# Fitting a minibinder to a rubrerythrin-family helical surface

How do you cover exposed aromatic and aliphatic side chains without stranding the charges and amides between them? That is the problem posed by this largely helical site on a rubrerythrin diiron-binding domain-containing protein from Bacillales.

Target sequence: MYYTLQAPTYVPYQGYLGHFARSEDMVLSLILQSIAGERNDELFYQELIRLAPTEKEKEVITGIRDDERKHRQMFRNIYTQLTGMEPTGIEATEPIEHVSDYLSGIENALFGELKAFEKYRTLYLNIRPEYRNMIFEIMTDEIKHASYYNWLYAKNNR

Starting minibinder, 92 residues: DKTLKRTLEAIAQTRANIKEFKGDGKDLKKAYAYYKDKDKKKGKDLKRPIHATAKLLALEQMVLKLLQSFKKDMKKKNKKDAKKNGLGPANN

All structures and effects here come from computational prediction rather than measurement. Each candidate makes one binder mutation in the baseline, the best design so far, and only an improvement is carried forward.

## 1. N17W

The effect of N17W on predicted target engagement is a large drop from the baseline. Binder Asn17, in helix 1, only grazes target Arg121, whereas tryptophan rests against target Ser147 in a shifted pose. Binder Phe21 and Leu56 both leave Arg121, and binder Arg6 loses its hydrogen bond to target Asn108. Accommodating the indole seems to cost more than its contact returns.

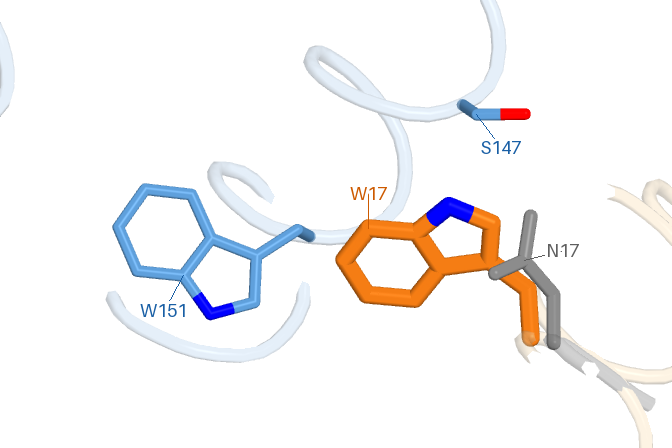
N17W near target Ser147 and Trp151, with the old side chain gray, the new one orange and target residues blue. The close-ups each come from a single predicted structure, whose polar contacts are dashed; the discussion ignores those that don't recur across predictions.

## 2. K77Q

Here's my read on K77Q: probably a large loss in predicted affinity. Binder Lys77, in helix 2, lies against target Leu103 and Asn157; with glutamine, the binder cannot be placed reliably. Lysine's long hydrocarbon stem, its charge or both may matter here.

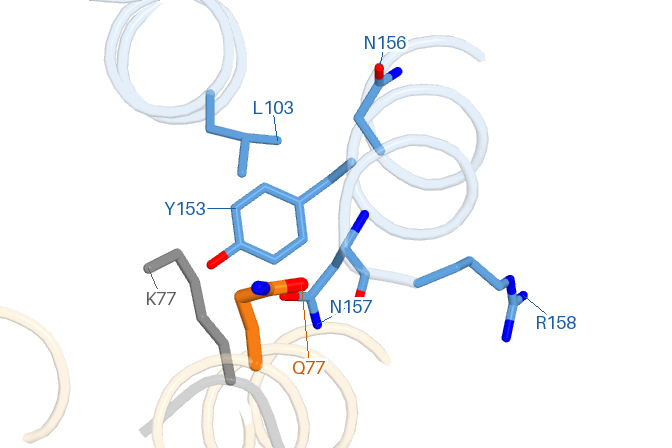
K77Q overlaid on the earlier pose, near target Leu103, Tyr153 and Asn157.

## 3. F70G

Once F70G is in the sequence, predicted affinity is much lower. Binder Phe70, in helix 2, nestles among target Glu107, Leu110, Phe111 and Tyr153, while glycine holds no lasting contact. The pose moves, and binder Arg6, Leu56 and Val63 lose contacts too. The ring probably serves as an anchor, and glycine may also loosen the helix.

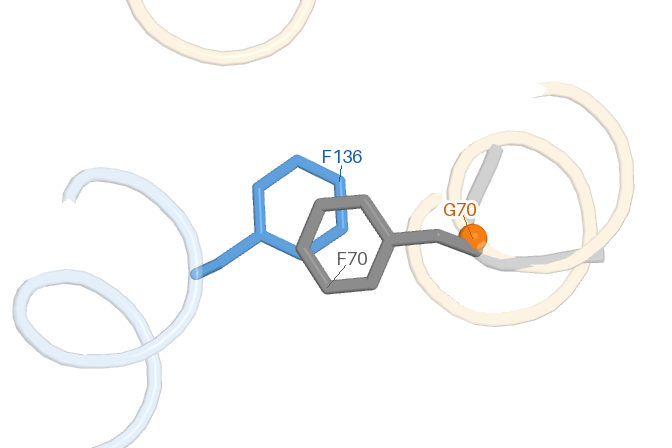
F70G, with target Phe136 drawn.

## 4. L66Y

With L66Y, modelled engagement falls far below the baseline. Binder Leu66, in helix 2, fits against target Ala146, Ser147 and Asn150, with a backbone hydrogen bond to the last. Tyrosine yields no dependable pose, perhaps because its long, rigid ring needs more room than these helices leave.

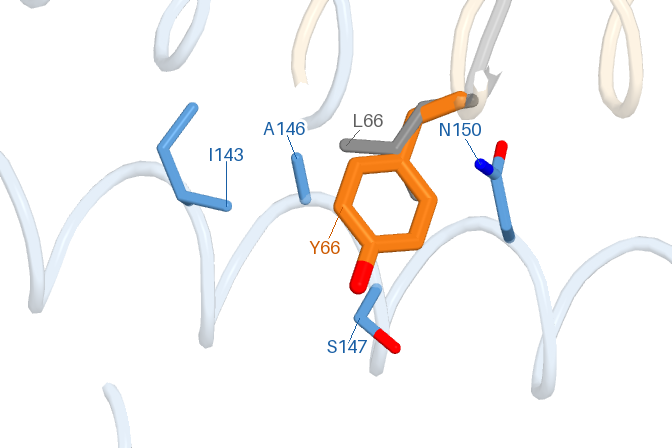
L66Y beside target Ile143, Ala146, Ser147 and Asn150.

## 5. R6I

I read R6I as a probable large loss in computed affinity. Binder Arg6, in helix 1, hydrogen-bonds to target Asn108 and leans on target Phe111. Isoleucine leaves the binding arrangement uncertain. A short, branched hydrocarbon may be a poor match for this partly polar spot.

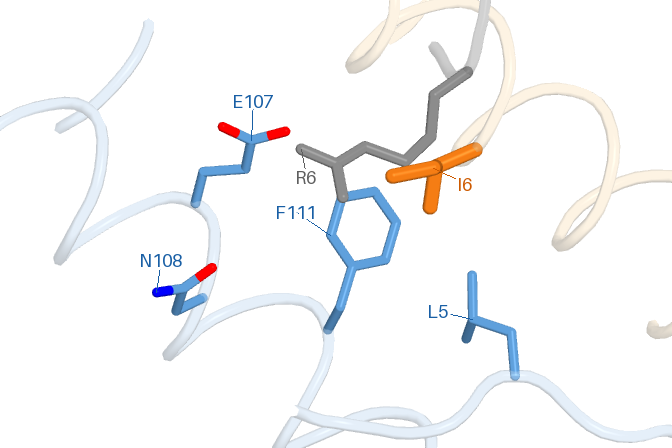
R6I near target Glu107, Asn108 and Phe111.

## 6. T7I

With T7I in place, expected affinity is far lower. Binder Thr7, in helix 1, just brushes target Phe111, and isoleucine makes fuller contact. However, the binder loses hydrogen bonds to target Asn108 and Asn150, along with Val63's contact with target Leu114. Better local packing apparently comes at the expense of the wider fit.

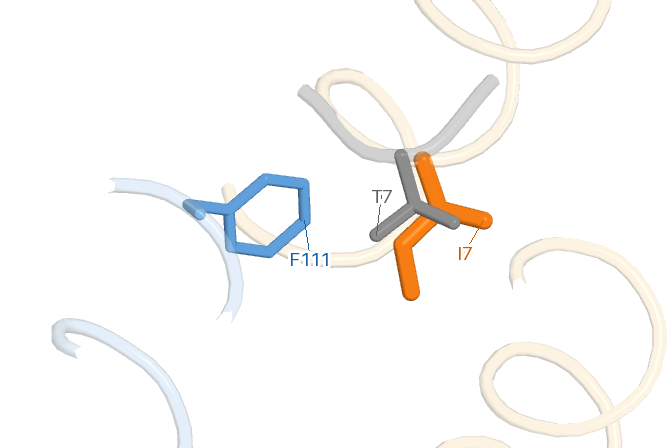
T7I beside target Phe111.

## 7. D24N

The predicted effect of D24N is sharply reduced engagement. Binder Asp24, in helix 1, has no persistent target contact, yet swapping its carboxylate for an amide leaves no trustworthy pose. The contacts don't explain this result.

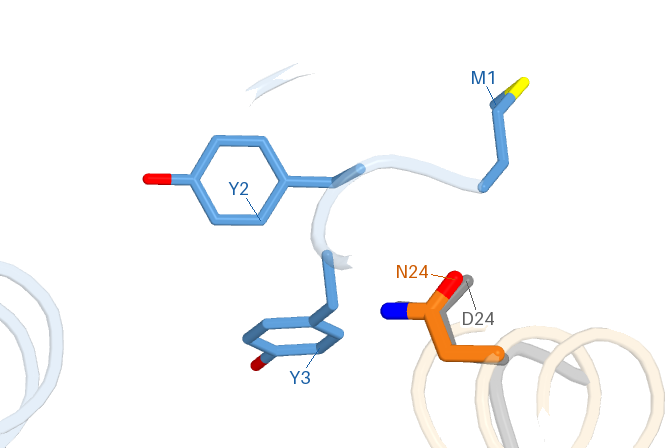
D24N overlaid on the earlier pose, near target Met1, Tyr2 and Tyr3.

## 8. R6W

My read on R6W is that predicted affinity probably drops steeply. Arginine's contacts with target Asn108 and Phe111 give way to an uncertain placement of the binder. With both isoleucine and tryptophan faring badly, I suspect this position prefers a flexible side chain with a polar tip.

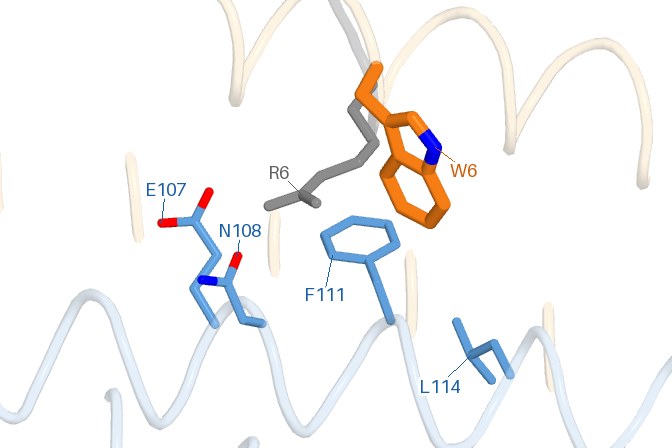
R6W overlaid on the earlier pose, near target Glu107, Asn108 and Phe111.

## 9. M62G

Once M62G is introduced, predicted affinity is about the same, so the baseline keeps methionine. Binder Met62, in helix 2, touches target Ile143. Glycine gives that up, while binder Leu59 picks up target Thr140. Methionine may be dispensable because binder Leu59 and Val63 also cover Ile143.

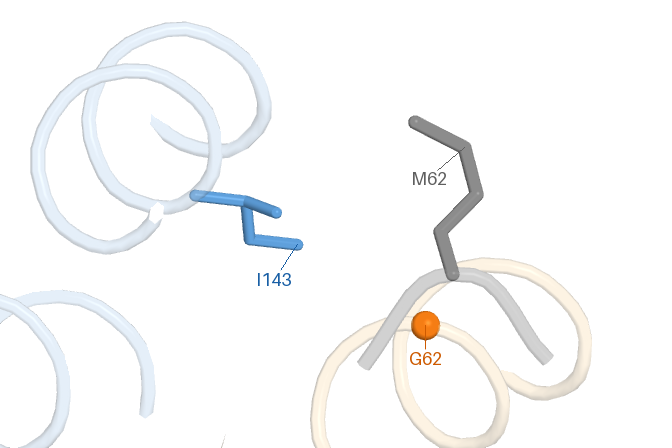
M62G beside target Ile143.

## 10. T7R

Modelled engagement with T7R is greatly reduced. Where threonine hardly reaches target Phe111, arginine lies against it and forms a salt bridge with target Glu107. But the pose shifts: binder Phe70 loses both of those residues, and binder Asp73 leaves target Tyr153. Arginine appears to displace more valuable packing.

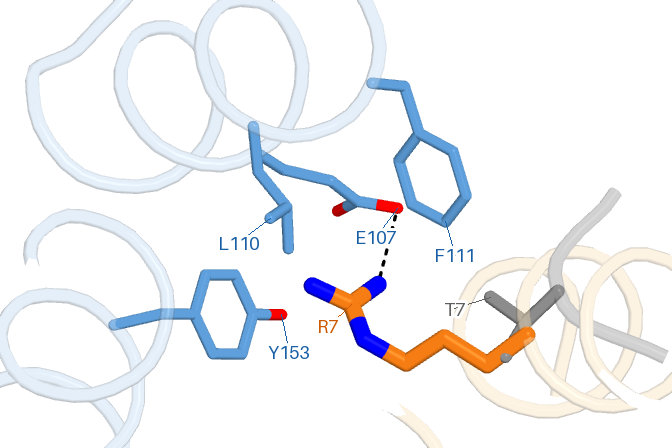
T7R with target Glu107, Leu110, Phe111 and Tyr153.

## 11. T53W

For T53W, my read is a likely large loss in predicted affinity. Binder Thr53, in helix 2, makes no sustained target contact, and the tryptophan variant has no reliable pose. Its bulk could disturb the binder's own fold, but the contacts offer no explanation.

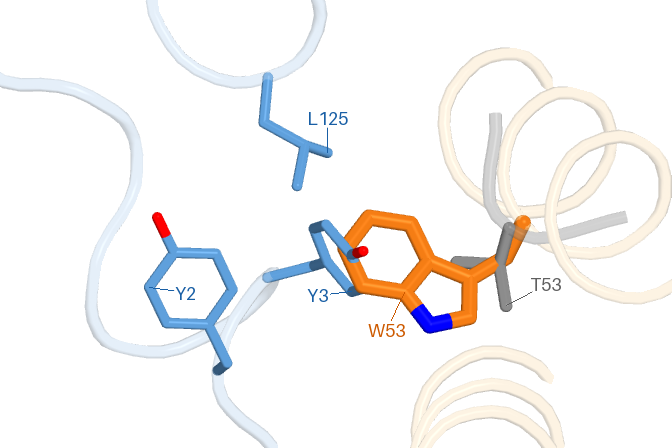
T53W overlaid on the earlier pose, near target Tyr2, Tyr3 and Leu125.

## 12. L59I

Put L59I in the sequence and computed affinity is much lower. Binder Leu59, in helix 2, sits among target Phe117, Phe136, Met139 and Ile143. Isoleucine keeps all but Met139, and binder Leu66 loses its backbone hydrogen bond to target Asn150. The two side chains are isomers, so the likely issue is shape: isoleucine branches closer to the backbone.

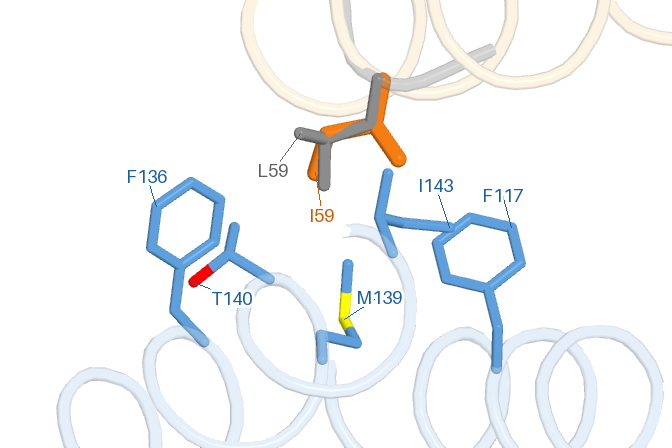
L59I among target Phe117, Phe136, Met139 and Ile143.

## 13. D73W

The effect of D73W on predicted engagement is an improvement, making this the new baseline. Binder Asp73, in helix 2, touches target Tyr153 and makes a backbone hydrogen bond to target Asn157. Tryptophan spans target Tyr153 and Ala154, plausibly covering nonpolar surface that a carboxylate suits poorly. Binder Leu59 also gains target Thr140, and the backbone hydrogen bond to target Asn150 passes from binder Leu66 to Phe70.

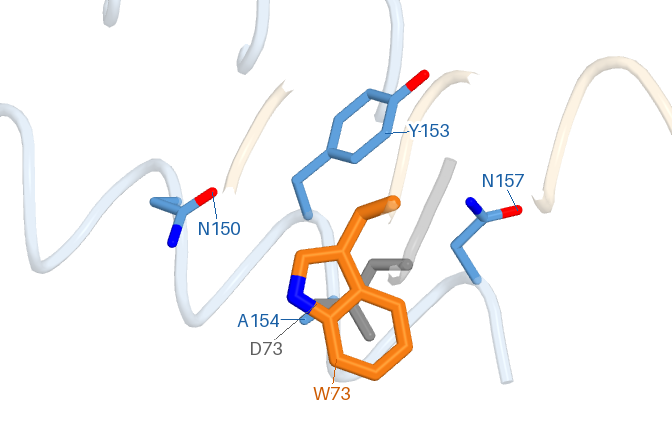
D73W beside target Asn150, Tyr153, Ala154 and Asn157.

## 14. L56F

Here's my read on L56F: probably a loss in predicted affinity against the Trp73 baseline. At this helix 2 position, both side chains contact target Arg121, Tyr124, Leu125 and Met139. Although binder Leu66 gains target Leu110, binder Ala52 loses Tyr124 and binder Leu59 loses Met139. The larger ring may prop its neighbors away from the surface.

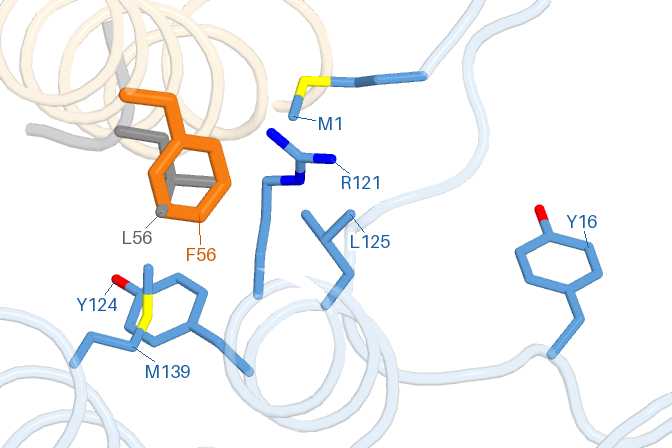
L56F among target Arg121, Tyr124, Leu125 and Met139.

## 15. R6E

Once R6E is in, expected affinity is essentially unchanged, and arginine stays. In this baseline, binder Arg6 forms a salt bridge with target Glu107 and touches target Phe111. Glutamate retains only Phe111, and binder Thr3 loses its hydrogen bond to Glu107. Positive charge thus seems optional, though the hydrophobic replacements were made without Trp73 and are not strictly comparable.

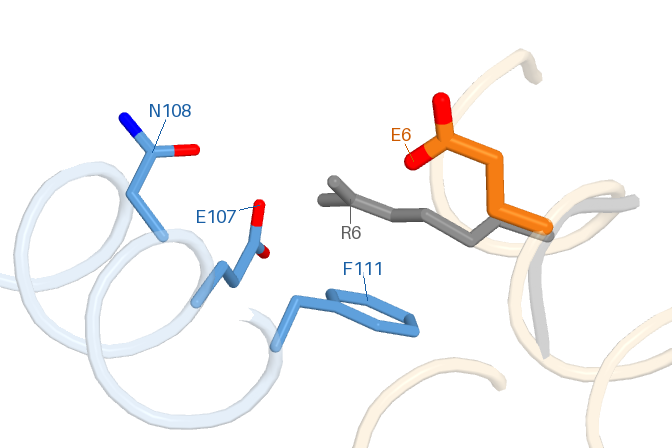
R6E near target Glu107, Asn108 and Phe111.

## 16. F21S

With F21S, modelled engagement improves, so serine joins Trp73 in the baseline. Binder Phe21, in helix 1, rests on target Arg121, which serine scarcely reaches. In exchange, binder Glu20 forms a salt bridge with Arg121, while binder Asn17 settles against it and hydrogen-bonds to target Glu118. Binder Arg48 also ends its close approach to the like-charged target Arg132.

Removing the ring plausibly lets polar partners reach this charged patch. That seems to outweigh the contacts lost by binder Leu59 and Phe70, with target Thr140 and Glu107 respectively.

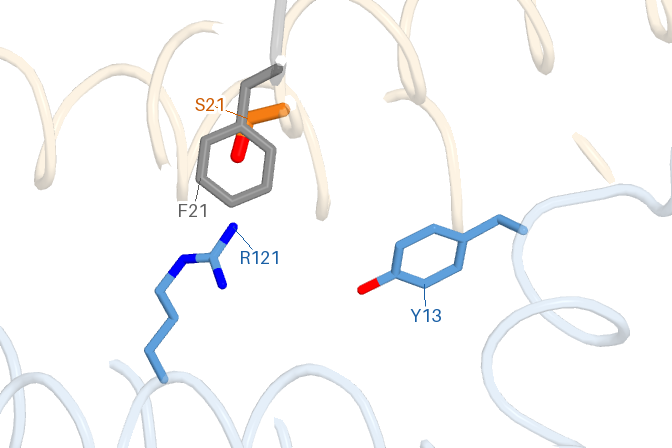
F21S near target Tyr13 and Arg121.

## 17. K38N

I read K38N as probably making no real difference to predicted affinity, and it is not kept. Neither lysine nor asparagine maintains a target contact from this binder loop, which fits the neutral result.

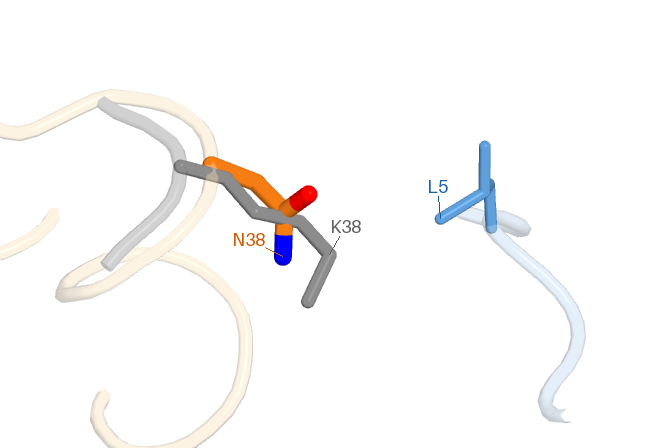
K38N, with target Leu5 drawn.

## What this target wants

The best design carries D73W and F21S. It has a confidently modelled interface and is predicted to bind far better than the start.

Final sequence: DKTLKRTLEAIAQTRANIKESKGDGKDLKKAYAYYKDKDKKKGKDLKRPIHATAKLLALEQMVLKLLQSFKKWMKKKNKKDAKKNGLGPANN

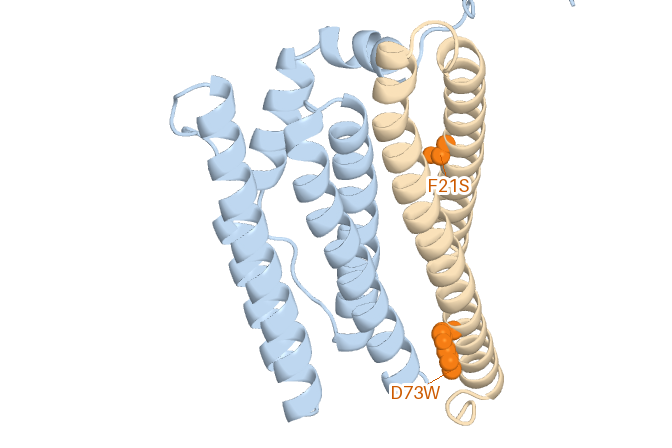
The final complex, with the target pale blue, the binder pale orange and side chains that differ from the start as orange spheres.

The predictions favor a closely fitted hydrophobic face on binder helix 2. That means leucine at 56 against target Tyr124 and Leu125, at 59 among target Phe117, Phe136 and Met139, and at 66 over target Ala146 and Ser147. Further along, they favor aromatic binder Phe70 and Trp73 around target Tyr153, then binder Lys77 against target Leu103 and Asn157. Binder positions 38 and 62 look less demanding.

On helix 1, they favor a flexible polar residue at 6, threonine at 7 and a small polar residue at 21, leaving binder Asn17 and Glu20 to meet target Glu118 and Arg121. Helix 2's Glu60 also pairs with that arginine. Binder Asp27, Tyr34 and Tyr35 contact the target's N-terminal loop, though no candidate tests their contribution.

The predictions argue against stripping the ring from binder position 70, enlarging or rebranching the fitted leucines, putting tryptophan at 6, 17 or 53, and replacing Asp24 or Lys77 with amides. Above all, they disfavor gaining a local contact by disturbing the packing elsewhere.